The binder covers a largely hydrophobic helical face of a HicB family protein from Methanobacteriales, along with neighboring strands and loops. It is an 84-residue minibinder that meets this surface mainly through its second and third helices. All structures and binding effects here are computed, and none has been measured.

Target: MQIKLELPIEITQEDEIVMAICPIFNVGSQGNTENEALDNAREALEIYLEDKDIQRQNIDKIFKYAVSFIFTDKKRKIIDDLNHPEHQVELDVEFNAFSETSNPVIA

Starting design: DEEEKREFERRFQRISKKFQREVKERDFSPDTKRFLKRVTKSMNEMFDEIADAWDDFTEEEREEFLEFVEDIFDNLLESFDEKQ

Computed backbone of the complex, before any changes:
């Protein structure tokens, strides 16, 4: 079962490097442009959230940001504890990773 | 409108009580039961948000919430039951 999430991203620029960090999970990445940093952060979040133990530990946050089930921006404000983030990413999470057949993230 | 809100609540309670009964009756580990109770708490919090701001949600969005809750609960029960 795939769940679509919409997660806030904080953008910071230091010289020629753009950093994109999701404050909900403290996962992020970087790039040479804002779009590149956002795409890299989305990919990093997808990998992070595929881990079964991470999903179990953060299930309430995952459901809180599961806005793919048709909440408008106004309703997102009602559910979201964060102020209106200027940037966000959409990603899909494989929710069936609760099964014991999931591969662990290799350190 | 009041009748729609009561029916929405009845449907959510039916889905939630069915799930809670399944969690109680199945031979799940204490850690699994604790996790499944956290899921129920999250769904209850989302339900309360929708009920408190009823007019900010369309009928379609309310229906999709109920479908989301039911799909999550069914998926969780299937996933853990197959591993047991």
């Amino acid at each position: 079962m795939q769940i679509k999430l919409e997660l806030p991203i904080e953008i910071t620029q230091e010289d020629e490097i753009v950093m994109a960090i999701c404050p909900i999970f403290n996962v992020g990445s970087q790039g040479n442009t804002e779009n590149e940093a956002l795409d890299n952060a989305r990919e990093a979040l997808e990998i992070y959230l595929e881990d079964k133990d991470i999903q179990r530990q953060n299930i309430d946050k995952i459901f809180k940001y599961a806005v793919s089930f048709i909440f408008t921006d106004k309703k997102r404000k009602i559910i979201d504890d964060l102020n209106h983030p200027e940037h966000q990413v959409e990603l899909d999470v494989e929710f069936n990773a609760f099964s014991e057949t999931s591969n662990p993230v290799i350190a | 409108d009041e009748e729609e809100k009561r029916e929405f609540e009845r449907r959510f309670q039916r889905i939630s009580k069915k799930f809670q009964r399944e969690v109680k009756e199945r031979d799940f580990s204490p850690d699994t039961k604790r996790f499944l109770k956290r899921v129920t708490k999250s769904m209850n919090e989302m339900f309360d948000e929708i009920a408190d701001a009823w007019d900010d949600f369309t009928e379609e969005e309310r229906e999709e919430f109920l479908e989301f809750v039911e799909d999550i609960f069914d998926n969780l029960l299937e996933s853990f039951d197959e591993k047991q």

## Mutant 1

D1S/K83L is predicted to impair binding. Neither original residue, at opposite ends of the binder, holds a steady target contact. The mutant cannot be placed reliably, and the contacts do not say why.

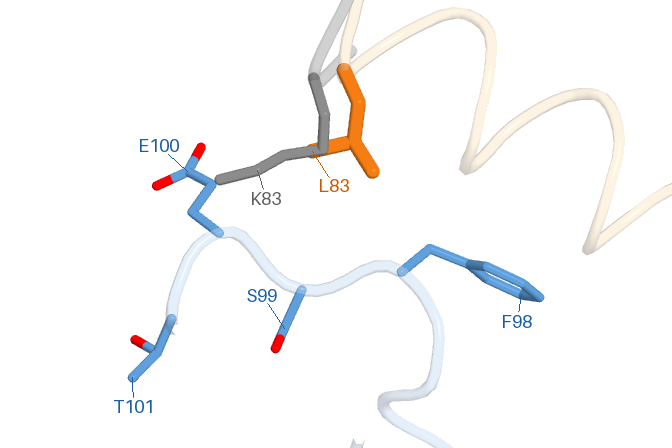
K83L near target F98, S99, E100 and T101, with the old side chain gray, the new one orange and target residues blue. Each close-up shows one of several predicted models, with close polar atoms joined by dashes; a bond that most other predictions lack is treated as absent in the text.

## Mutant 2

With S42I/F57R/F68L, computed binding goes down, and the binding mode is uncertain. Originally S42 meets target D60, loop residue F57 lies against target F71 and K75, and F68 covers target F63 and A66. Losing two aromatic rings may cost hydrophobic contact.

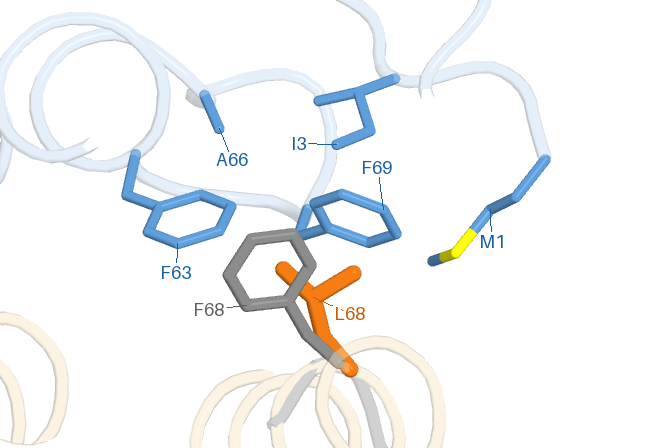
F68L, overlaid on the earlier pose, with target I3, F63 and A66.

## Mutant 3

F57A/N75H/S79E is predicted to improve binding. A57 still reaches target F71, though not K75. In helix 3, H75 keeps the contact with target M1 and adds F95, hydrogen bonding to its backbone, while E79 sits more closely against target F98. Histidine's polar ring plausibly suits a site offering both backbone and hydrophobic surface. All three mutations carry forward.

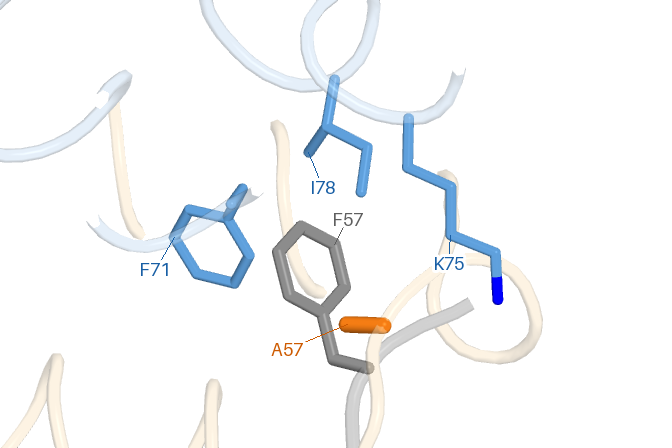
F57A beside target F71, K75 and I78.

## Mutant 4

R38Y/E61Q/E64K is far inferior by the score. Y38 still meets target I59 but loses arginine's salt bridge to D60 and backbone hydrogen bond to Q57. Q61 trades a hydrogen bond to the target T72 backbone for one to D73, and K64 only grazes target I70. Removing two acids and adding a lysine may be unfavorable near this lysine-rich target segment.

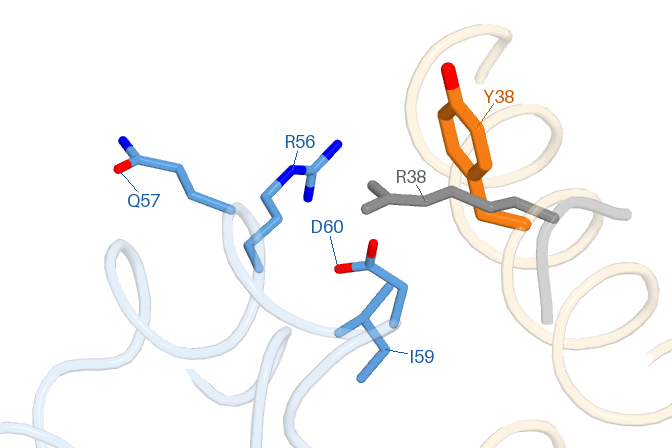
R38Y with target R56, Q57, I59 and D60.

## Mutant 5

The modelled interaction gets much weaker with T32V/S42I. Neither residue at position 32 engages the target. I42 presses against target I59, D60 and F63, where serine made only glancing contact, while binder F35 and R38 lose contacts with target R56 and Q57, respectively. The branched side chain may crowd helix 2 out of position.

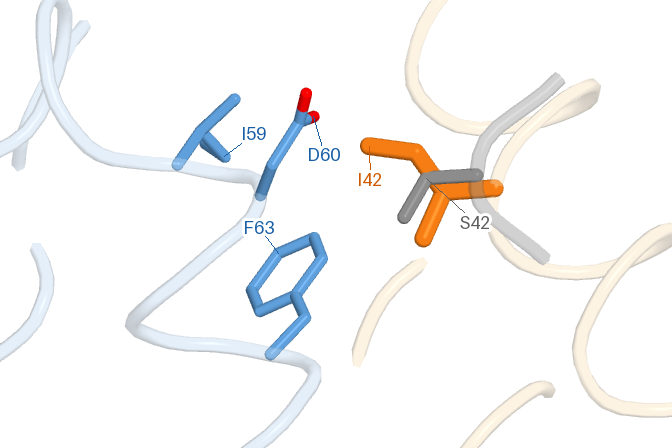
S42I facing target I59, D60 and F63.

## Mutant 6

R62I/H75F/E79Y is expected to reduce affinity sharply, and no reliable placement emerges. R62 only brushed target F71, and E79 lay against target F98. Phenylalanine cannot form the side-chain hydrogen bonds available to H75, so losing the link to the target F95 backbone may contribute.

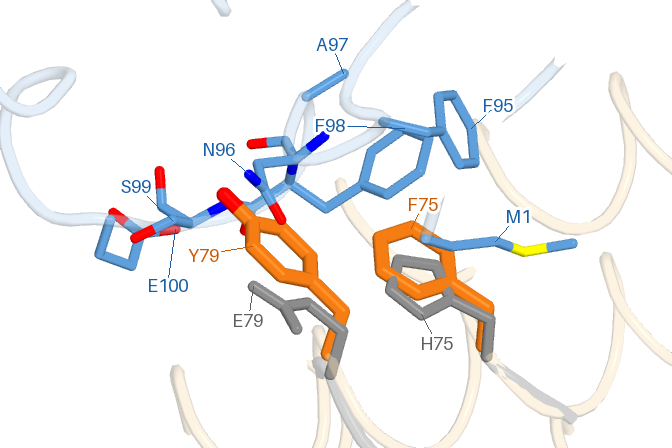
H75F and E79Y, overlaid on the earlier pose, near target M1, F95 and F98.

## Mutant 7

For R38K/A53I/R62L, computed binding goes up. In helix 2, A53 reached only target I78, whereas I53 also meets F71, K74 and K77. L62 rests on target F71 more fully than arginine did. K38 gives up the salt bridge to target D60 and moves its backbone hydrogen bond from Q57 to R56. Added hydrophobic coverage around F71 is a likely benefit, though no mutation is isolated. This becomes the best design so far.

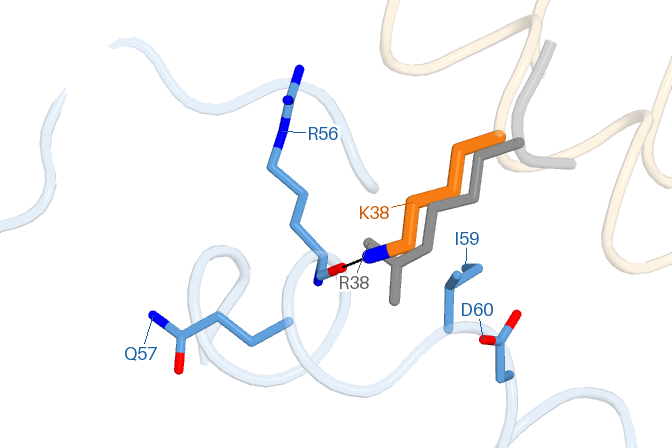
R38K with target R56, Q57, I59 and D60.

## Mutant 8

E49S/D71Y/E79L scores as far inferior, with an uncertain binding mode. Before, E49 skimmed target K64 and I78, D71 met target M1, and E79 skimmed the target N96–F98 loop. These modest contacts do not explain so large a drop, though the binder also loses three negative charges.

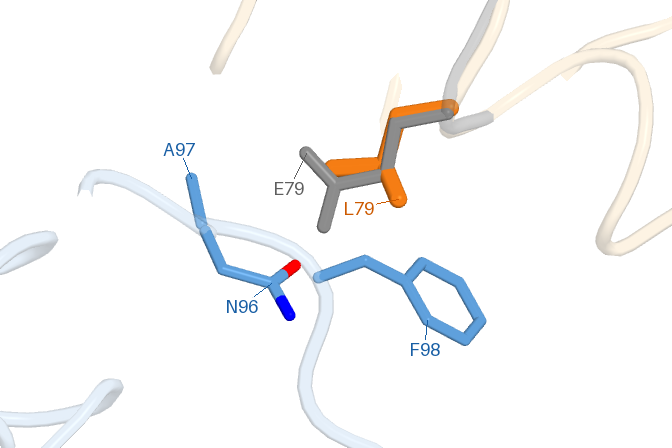
E79L, overlaid on the earlier pose, beside target N96, A97 and F98.

## Mutant 9

F35I/F68S/F80L is expected to reduce affinity. I35 still meets target R56 and I59, and L80 still meets target F98. F68, however, spanned target I3, F63, A66, V67 and I70, while serine just brushes I70. Vacating that hydrophobic patch is the likeliest cost.

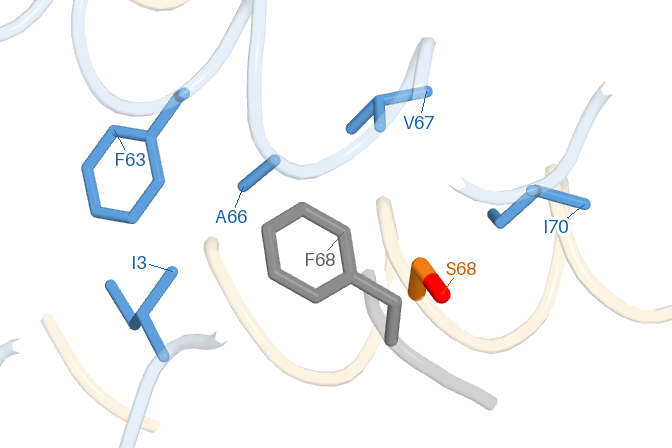
F68S amid target I3, F63, A66, V67 and I70.

## Mutant 10

L62R/E64K is predicted to impair binding severely. Restoring arginine at 62 removes leucine's contact with target F71, and binder A57 loses F71 too. K64 still lies against target I70, so any cost there may come from its reversed charge.

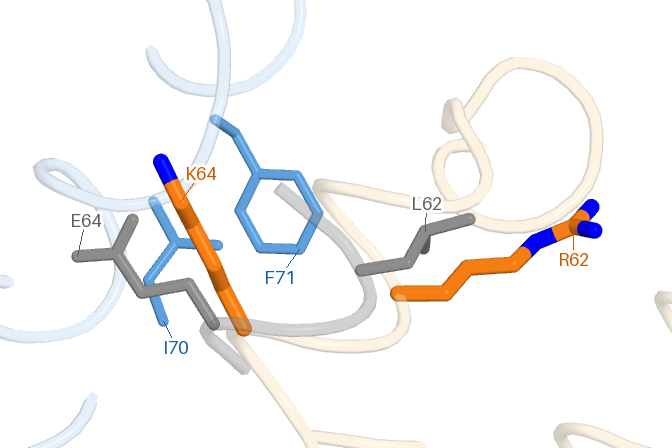
E64K and L62R near target I70 and F71.

## Mutant 11

Computed binding falls steeply with T58D/E61M/E64Y, and the mutant has no dependable placement. T58 grazed target K74, and E64 met target I70. E61 lay against target F71 and formed a salt bridge with K74, a potentially useful pairing that methionine cannot make.

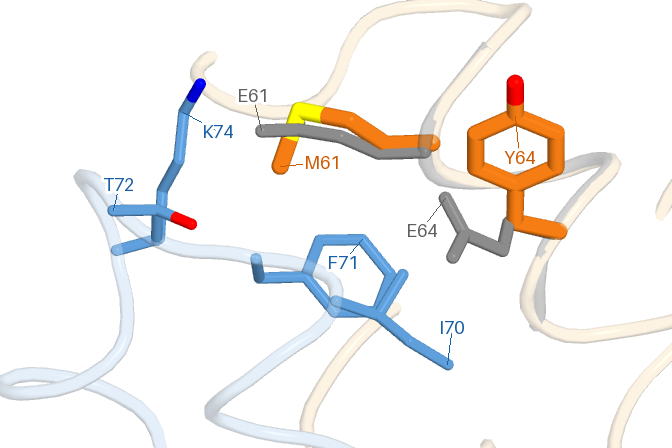
E61M and E64Y, overlaid on the earlier pose, with target I70, F71, T72 and K74.

## Mutant 12

E64N/F65H makes the modelled interaction much weaker and leaves its geometry unresolved. E64 contacted target I70, and F65 contacted target V67 and F71. A shorter side chain at 64 and a more polar ring at 65 probably cover this nonpolar surface less well.

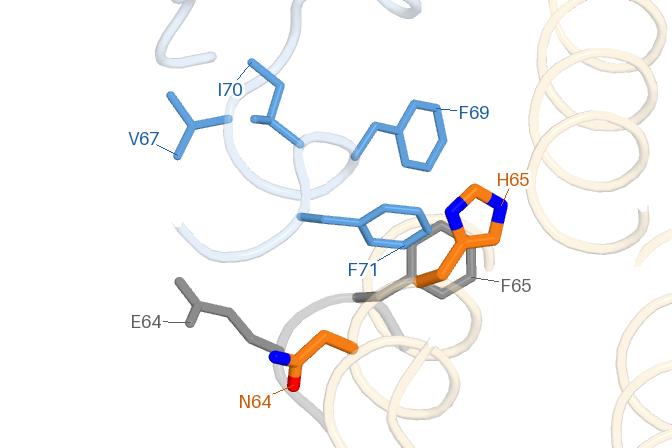
F65H and E64N beside target V67, I70 and F71.

## Mutant 13

K38V/E49V/A57E is expected to reduce affinity greatly. V38 loses lysine's contact with target I59 and its hydrogen bond to the R56 backbone, probably for lack of length and a donor group. E57 leaves target F71, which alanine touched. V49 meets target I79 in place of glutamate's light contacts with K64 and I78.

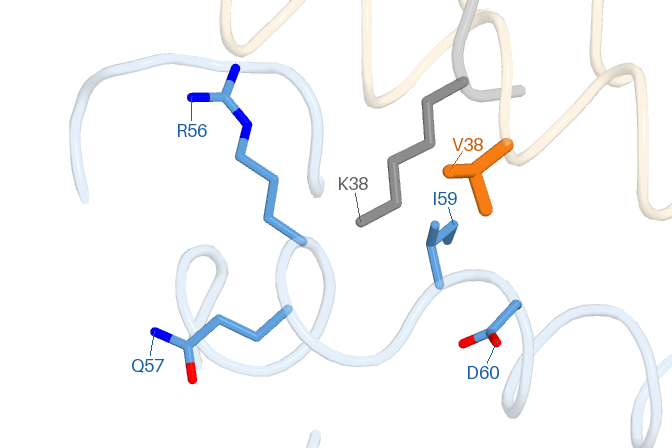
K38V with target R56, Q57, I59 and D60.

## Mutant 14

By the score, E64N/E79L is far inferior. N64 retains only a glancing contact with target I70. L79 meets target N96, but its side chain cannot hydrogen bond to the loop that glutamate skimmed. Both mutations remove negative charge, and either could be responsible.

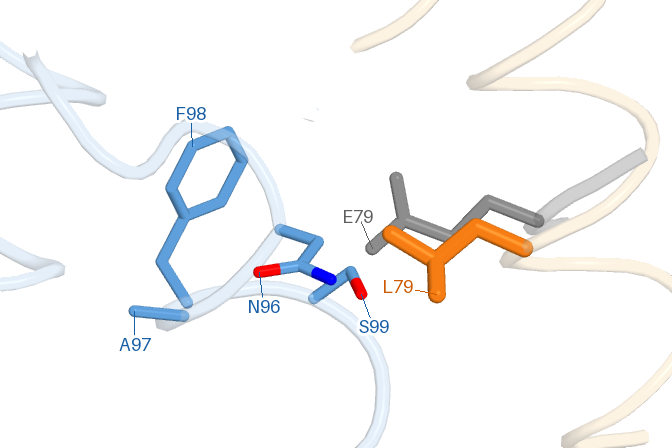
E79L beside target N96, A97, F98 and S99.

## Mutant 15

E49F/F80L is expected to enhance affinity. F49 settles against target I78, which glutamate only brushed, plausibly extending the hydrophobic patch beside binder I53. L80 keeps the contact with target F98, and binder L76 joins it. F80L also appeared in mutant 9, so it does not guarantee a gain. Both mutations are kept.

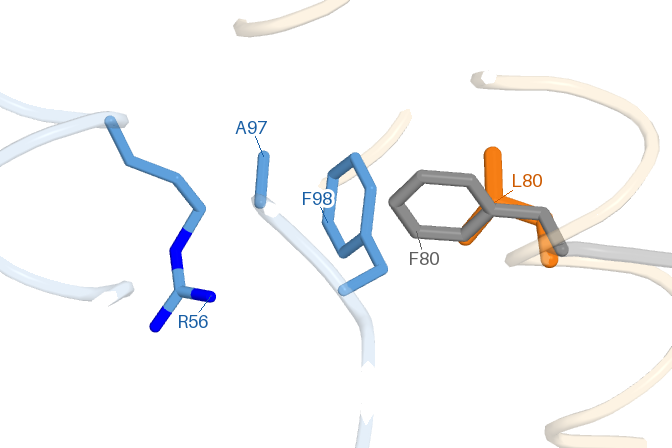
F80L near target R56, A97 and F98.

## Mutant 16

The modelled interaction weakens greatly with E64L/F65L/L76R. L64 still meets target I70, and L65 still meets target V67 and F71. R76 keeps target F98 but exchanges F95 for M1. Placing a charge where leucine lay against two aromatic rings may be costly, as may losing the acid at 64.

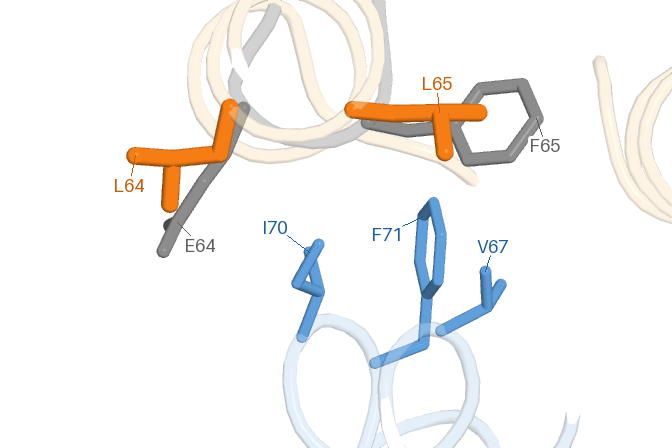
F65L and E64L with target V67, I70 and F71.

## Mutant 17

A57T/E61R/F65L is predicted to impair binding strongly. T57 meets target F71 more closely than alanine did. R61 gains a hydrogen bond to the target I70 backbone but loses the K74 salt bridge, and L65 keeps target F71 while losing V67. Binder E64 and F68 also lose contacts, suggesting that helix 3 sits less snugly.

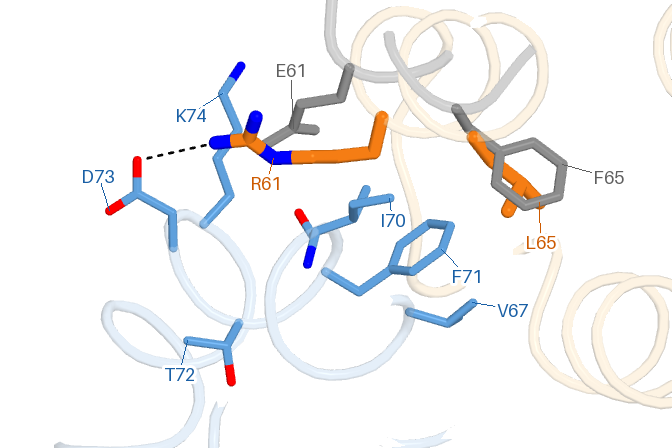
E61R and F65L near target V67, I70, F71 and K74.

## What the target wants

The best design overall is mutant 15, carrying R38K/E49F/A53I/F57A/R62L/N75H/S79E/F80L. Its predicted binding is far better than the starting design's, and its interface is modelled with confidence.

Final design: DEEEKREFERRFQRISKKFQREVKERDFSPDTKRFLKKVTKSMNEMFDFIADIWDDATEEELEEFLEFVEDIFDHLLEELDEKQ

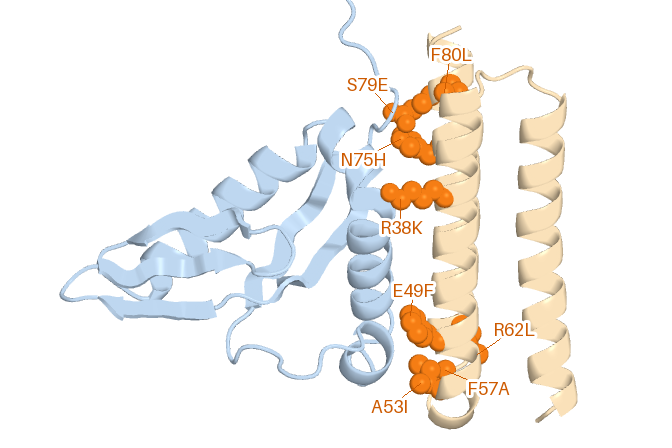
The final complex, with the target pale blue, the binder pale orange and side chains that differ from the start as orange spheres.

Because mutations came in groups, individual preferences remain inferences. The predictions favor a broad hydrophobic center, with binder F68 and I72 around target I3 and F63, and F65 against target V67 and F71. On one side, binder F49, I53 and L62 cover target I78 and F71. On the other, binder F35, L76 and L80 gather around target F98.

At the edges, they favor a long, basic side chain at binder position 38, E61 paired with target K74, and E64 beside target I70. Binder H75 and E79 supply hydrogen bonds to the backbone of the target's F95–S99 stretch.

The predictions disfavor isoleucine at binder position 42, smaller side chains at 65 or 68, arginine at 76, and replacing the glutamates at 61, 64 or 79. Every mutant that replaces E64 has much weaker computed binding, even when the contact with target I70 survives.